Designing a minibinder against a DUF4145 domain

The binder covers a mostly helical surface of a DUF4145 domain-containing protein from Gammaproteobacteria, where acidic side chains lie among nonpolar ones. All structures and binding outcomes described here are computed predictions, with no affinity measurements behind them.

Target sequence: MRVRNYISLKDREPRQAPDHLPQAIDAAFREGAACLGVGCVNAASTMFRLCVDMAVSDILKDVSGEQPDPRTKRSLGLLIPWLFEKGYLPEELHDLSTCIKDDGNDGAHRGNLSEQDADDLFDFTVVLLEGLYTRKERIRLARIRRNERGKGG

Starting binder, 88 residues: GEKEREEKELEKMFLIYYKRFIRLLKVYKKMKDNPEFKGIAKRLKFRLRYKARRILAILEEMEEKGFKKFEEFKKKAEIVEKEEKKLQ

Here is the predicted structure of the unmutated complex.
Amino acid sequence: MRVRNYISLKDREPRQAPDHLPQAIDAAFREGAACLGVGCVNAASTMFRLCVDMAVSDILKDVSGEQPDPRTKRSLGLLIPWLFEKGYLPEELHDLSTCIKDDGNDGAHRGNLSEQDADDLFDFTVVLLEGLYTRKERIRLARIRRNERGKGG
Amino acid sequence: GEKEREEKELEKMFLIYYKRFIRLLKVYKKMKDNPEFKGIAKRLKFRLRYKARRILAILEEMEEKGFKKFEEFKKKAEIVEKEEKKLQ
Repeated sequence: MRVRNYISLKDREPRQAPDHLPQAIDAAFREGAACLGVGCVNAASTMFRLCVDMAVSDILKDVSGEQPDPRTKRSLGLLIPWLFEKGYLPEELHDLSTCIKDDGNDGAHRGNLSEQDADDLFDFTVVLLEGLYTRKERIRLARIRRNERGKGG
Repeated sequence: GEKEREEKELEKMFLIYYKRFIRLLKVYKKMKDNPEFKGIAKRLKFRLRYKARRILAILEEMEEKGFKKFEEFKKKAEIVEKEEKKLQ
């Protein structure tokens, strides 16, 4: 078999969605991954940011005690660090979260997003979704399977 | 000129990909031995190999075009290659 020595669409790693995502998030992720696979980096980035927005909204539903102020809630660039500070996001993700900038103000990313920028956002999105949905559901399903048919009801 | 501008653009791209590779590698190393992140670590391994191939492709372009700083970037690429082999 020939050794592949360059990157092409056929040689790219599959960009499969994490398991057990909520339907809306799963759809947005799959659209973003498809866009990324054909080089539509702006569209891909938009979909991955939508995934992050929805996931963060889910996290906020479970926040008890101190709430983020309204300015923080409206900006992913402020909200993500807040969530790390308060322990709602695993510290292992922190170094990846720098791809979430609040540079909606025309920073280096507006209108000039690169494949690398979209790939970084993909990496953060995947790790976030795996931690929030995939891992938790696998634990829940494992408990259910242990008891599923052994219950008297 | 045009060649000098193209050379600076390619160098910037290499360094961006290199820094992002190192950052992702750091995350992977934190996760690879933690059972809670086994699935994520597996995905990150594939992502790291993809990013390594991108960096090596940029290095090849630098060599083909005779860039002045090729040897400097080759040293960084050797680090990437070494780390990518560990992911096998």

Each design mutates the binder and is compared with the reference, the best design so far.

What does E36V do in the binder's loop? Glu36 forms a salt bridge with target Arg135. Predicted binding is reduced. The model cannot place this design reliably, but valine has no charge to offer the arginine, which may explain the loss.

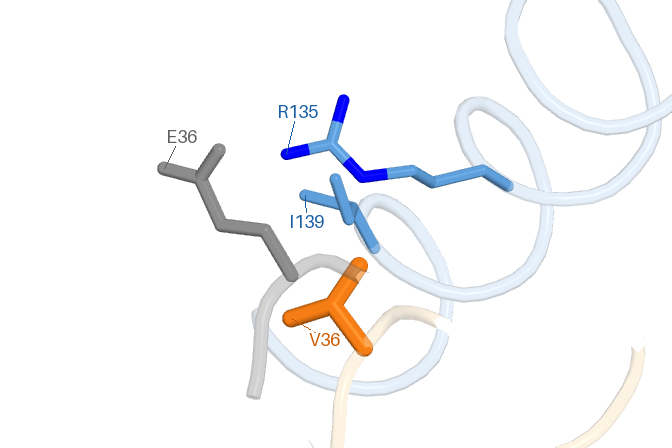
E36V near target Arg135 and Ile139, with the old side chain gray, the new one orange and target residues blue. Here and below, any dashes link polar atoms that lie close in one sampled model; a bond that most other predictions lack is treated as absent in the text.

How does R23Q affect the first helix? Binder Arg23 rests against target Asp95 and hydrogen-bonds to Thr98. Predicted binding is essentially unchanged. Glutamine only grazes both, and as the binder shifts, its Tyr50 meets target Asp119 while its Arg20 loses some contacts. Arg23's interactions seem dispensable or readily offset.

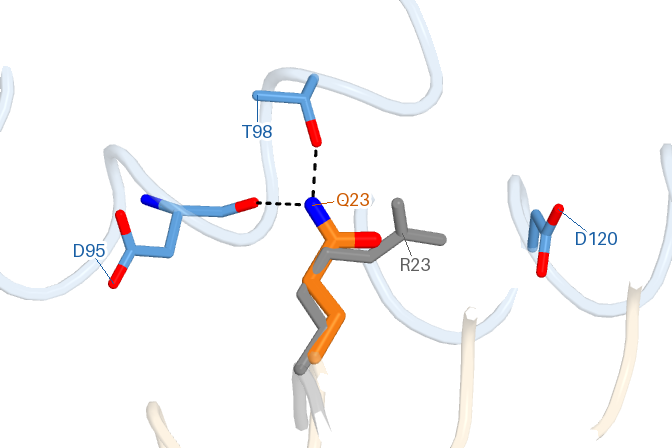
R23Q with target Asp95 and Thr98.

What happens with R47K in the second helix? Binder Arg47 forms salt bridges with target Asp119 and Asp123 and touches Phe122 and Glu13, also making a backbone hydrogen bond to the latter. The mutation is predicted to be harmful, and no dependable binding mode emerges. Lysine keeps the charge, so arginine's broad guanidinium group, able to engage two acids at once, probably matters.

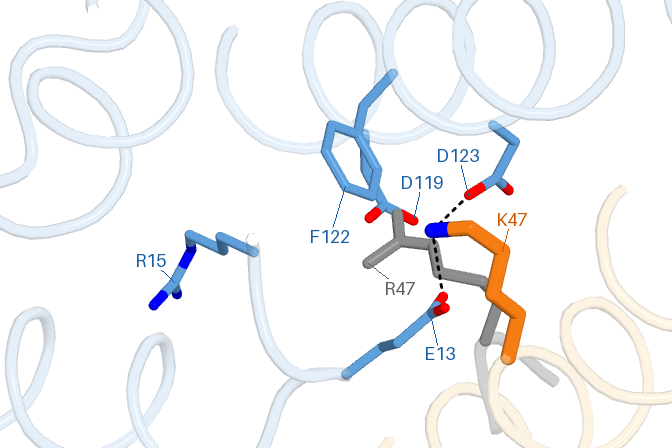
R47K with target Asp119, Phe122 and Asp123.

And R43K, a turn away? Binder Arg43 hydrogen-bonds to the backbone of target Gln16 and Ala17, lies against Val126 and Glu130, and pairs with Glu130's charge. Predicted binding is reduced, with the binder's placement left uncertain. Positive charge alone appears insufficient, and lysine may cover this surface less well.

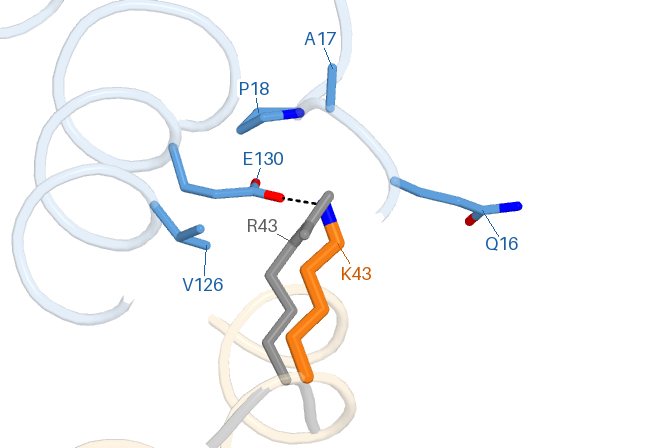
R43K with target Gln16, Ala17, Val126 and Glu130.

What comes of Y50R? Binder Tyr50 only brushes target Glu13, Glu115 and Asp119. The swap is predicted to be harmless, without a clear gain. Arginine forms salt bridges with Glu13 and Asp119 but also approaches target Arg15, so repulsion may cancel the attraction.

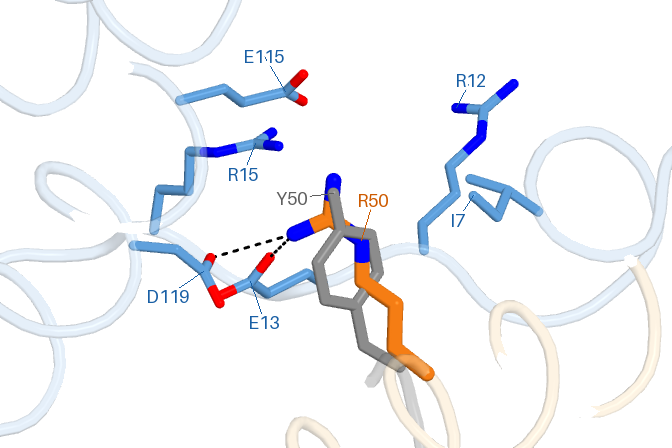
Y50R with target Glu13, Arg15 and Asp119.

How does R43F fare? Binder Arg43 supplies the Glu130 salt bridge, two backbone hydrogen bonds and contact with Val126 on the target. Predicted binding is improved, and this design becomes the reference. The binder shifts, and the ring settles against target Phe122, Asp123, Val126 and Val127. Burying this largely nonpolar patch is plausibly worth more than the polar bonds given up.

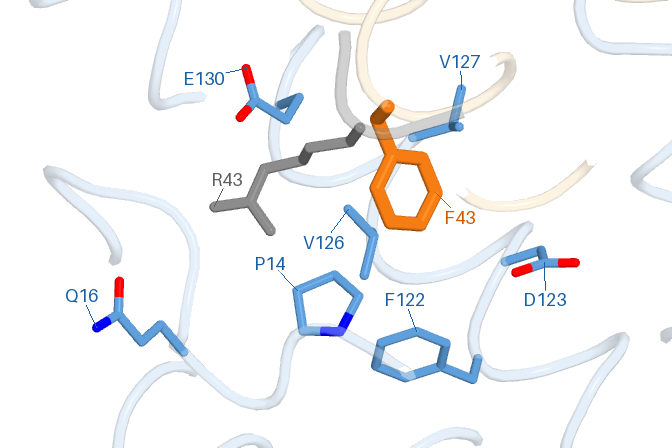
R43F with target Phe122, Asp123, Val126 and Val127.

What does F37Y bring to the loop? Binder Phe37 leans on target Glu92. The added hydroxyl is predicted to be helpful, so Tyr37 joins Phe43 in the reference. Tyrosine makes only light contact with target Pro90, Glu92 and Arg135, and binder Glu36 loses a backbone hydrogen bond to Arg135. These contacts do not explain the gain.

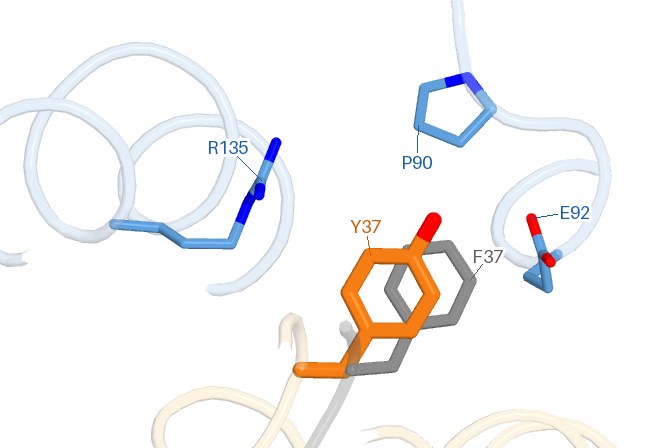
F37Y with target Pro90, Glu92 and Arg135.

What is the effect of I40R? Binder Ile40 sits against target Val127 and Glu130. Predicted binding is sharply reduced, and the model finds no convincing arrangement of the complex. Despite the nearby acid, a long, charged side chain probably fits poorly where a compact nonpolar one covered the valine.

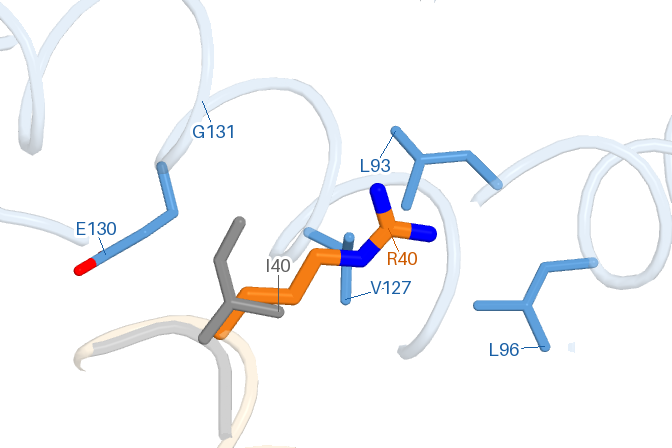
I40R laid onto the earlier design's pose, with target Val127 and Glu130.

Does L56S make a difference? Binder Leu56 just skims target Val3. Predicted binding is about unchanged. Serine has no lasting target contact, while binder Tyr50 picks up one with target Asp11. The leucine likely contributed little to the interface.

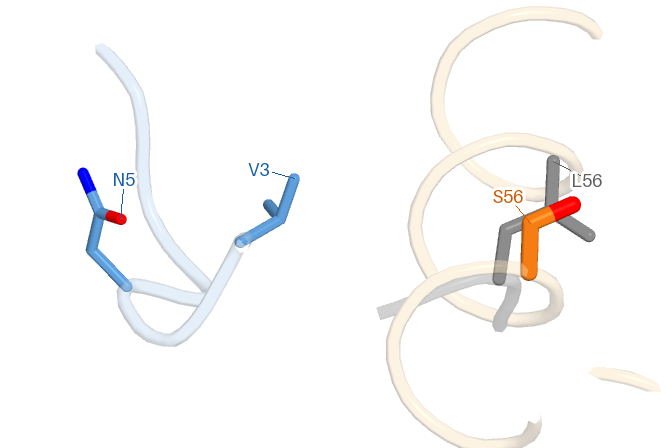
L56S with target Val3 and Asn5.

What about L59V? Binder Leu59 has no persistent contact with the target. The mutation is predicted to be harmless. The binder moves somewhat, but valine also stays clear of the target, consistent with a position outside the interface.

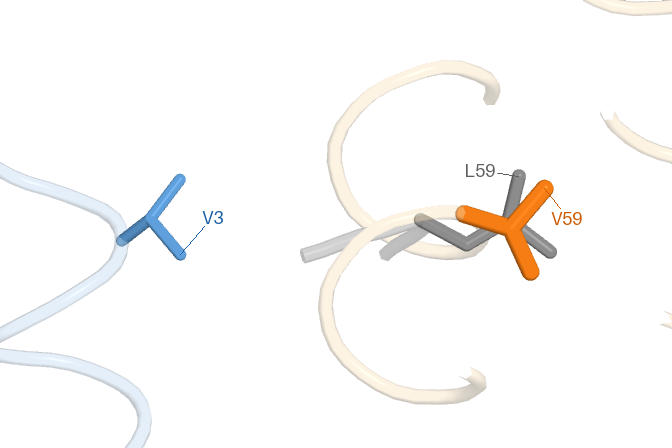
L59V with target Val3.

Where does F43Y lead? Binder Phe43 nestles against target Phe122, Asp123, Val126 and Val127. This mutation is predicted to be very harmful. In a shifted complex, tyrosine keeps both valines and hydrogen-bonds to Asp123, but loses Phe122. Accommodating the hydroxyl may pull the ring from its seat, at a cost the new bond cannot repay.

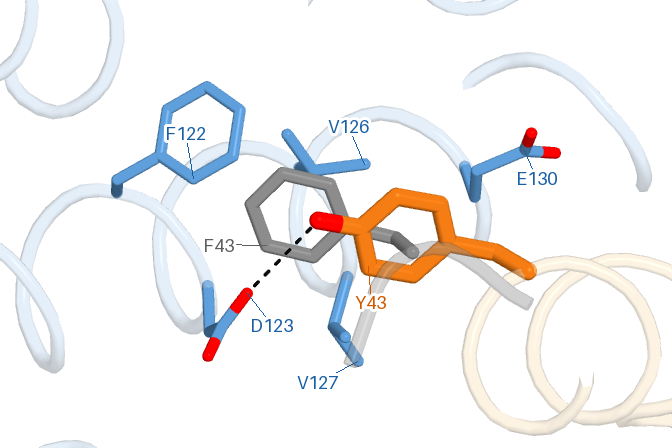
F43Y with target Phe122, Asp123, Val126 and Val127.

How does the loop respond to Y37L? Binder Tyr37 lightly touches target Pro90, Glu92 and Arg135. Predicted binding is reduced. The binder shifts, and leucine rests on Glu92 alone. Since tyrosine outperforms both phenylalanine and leucine, its reach or polar tip may suit this charged neighborhood, though the contacts leave that unsettled.

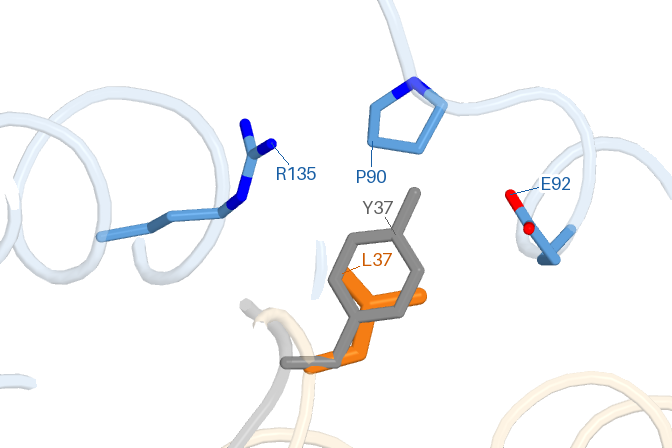
Y37L with target Pro90, Glu92 and Arg135.

What follows from R47V? In the reference, binder Arg47 bridges target Asp119 and Asp123 and lies along Phe122. Predicted binding is greatly reduced, and the complex can no longer be modelled with confidence. Valine lacks both charge and reach. Together with the lysine result, this suggests a site suited specifically to arginine.

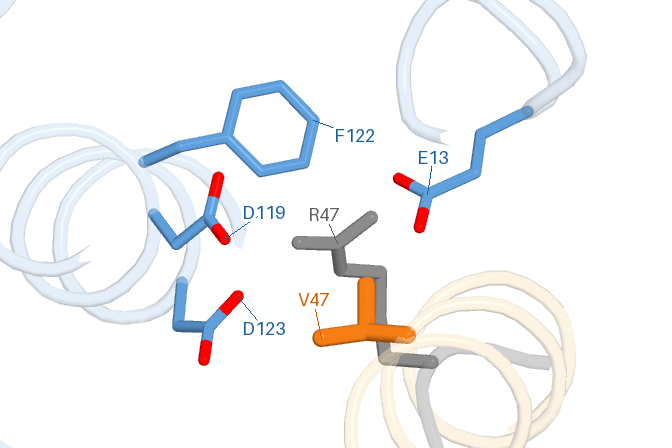
R47V with target Asp119, Phe122 and Asp123.

What does I40V, the removal of one methyl group, do? Binder Ile40 contacts target Val127 and Glu130. The trim is predicted to be harmful. Valine retains both partners, and binder Lys26 and Phe43 gain contacts with target Asp95 and Arg15, respectively. The smaller side chain may simply fill the space less completely.

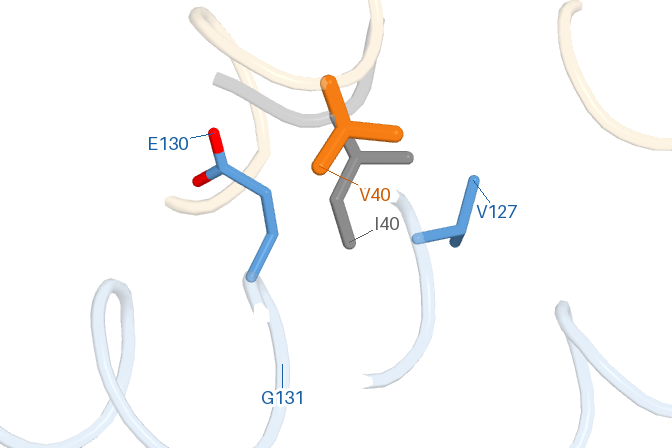
I40V with target Val127 and Glu130.

And I40Y, which puts a ring there? The residue replaced is again binder Ile40, against target Val127 and Glu130. Predicted binding is reduced by a wide margin. Tyrosine keeps these contacts and hydrogen-bonds to the backbone of target Gly131, while binder Tyr37 gains a bond to target Glu92. However, binder Lys30 and Leu44 lose touch with target Glu92 and Val127, respectively, suggesting that the bulk disturbs the surrounding fit.

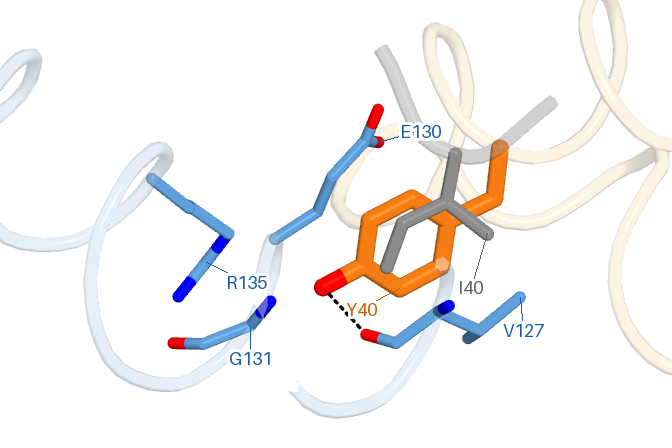
I40Y with target Val127, Glu130 and Gly131.

How does F70M play out in the third helix? Binder Phe70 has only a glancing contact with target Met1. Predicted binding is largely unchanged. The binder repositions and methionine finds no stable partner, so the original contact was probably incidental.

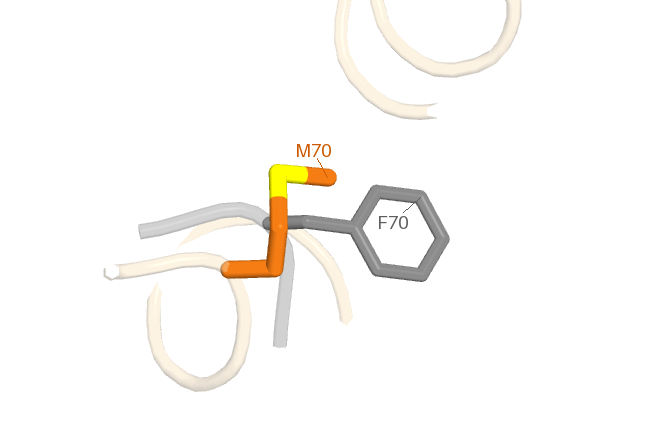
F70M with the old binder laid onto the new pose and no target residue close enough to draw.

What does K26S change? Binder Lys26 has no regular partner on the target. The mutation is predicted to be harmless. Serine merely brushes target Asp95, and the lysine's charge seems to have added little.

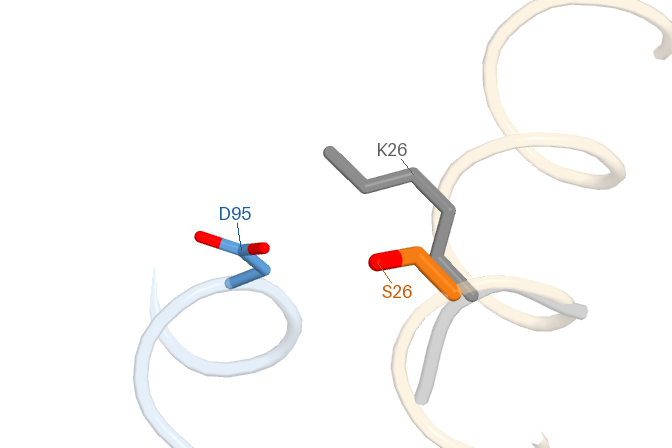
K26S with target Asp95.

What results from R20W in the first helix? Binder Arg20 forms salt bridges with target Asp117 and Asp120, touches Gln116 and hydrogen-bonds to its backbone. Predicted binding is improved, making this design the reference. Tryptophan lies against target Leu96, Cys99, Asp120 and Asp123, and hydrogen-bonds to Asp123. As the binder shifts, its Leu24 gains contact with Asp123 and its Lys30 loses a salt bridge to target Asp95. The indole probably suits this mixed site because it covers nonpolar surface while donating a hydrogen bond.

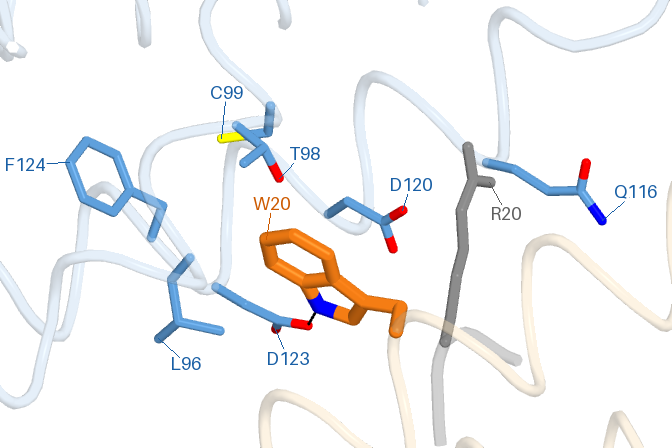
R20W with target Leu96, Cys99, Asp120 and Asp123.

The best design overall carries R20W, F37Y and R43F. Its predicted binding is greatly improved over the start, and its interface is modelled with confidence.

Final sequence: GEKEREEKELEKMFLIYYKWFIRLLKVYKKMKDNPEYKGIAKFLKFRLRYKARRILAILEEMEEKGFKKFEEFKKKAEIVEKEEKKLQ

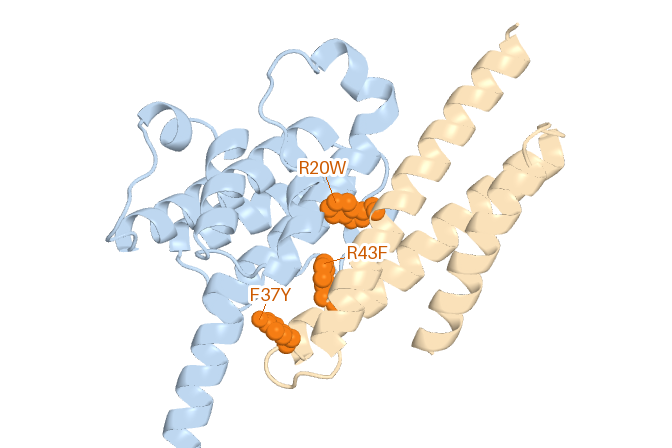
The final complex, with the target pale blue, the binder pale orange and side chains that differ from the start as orange spheres.

What, then, does this target want from a binder? The predictions favor well-fitted nonpolar side chains beside specific charge pairs. On the binder's second helix, that means Phe43 over target Phe122, Val126 and Val127, Ile40 against target Val127, and Arg47 spanning target Asp119 and Asp123. On the first helix, they favor Trp20 reaching target Leu96, Cys99 and Asp123. In the loop, they favor Glu36 paired with target Arg135, and Tyr37 for less clear reasons. Binder positions 23, 26, 50, 56, 59 and 70 tolerate the one substitution tried at each.

The predictions argue against lysine or tyrosine at binder position 43, lysine or valine at 47, valine at 36, leucine at 37, and smaller, bulkier or charged replacements for Ile40. Even on this acidic surface, an extra salt bridge or hydrogen bond does not assure better predicted binding, and the fit of the whole side chain appears to count for more.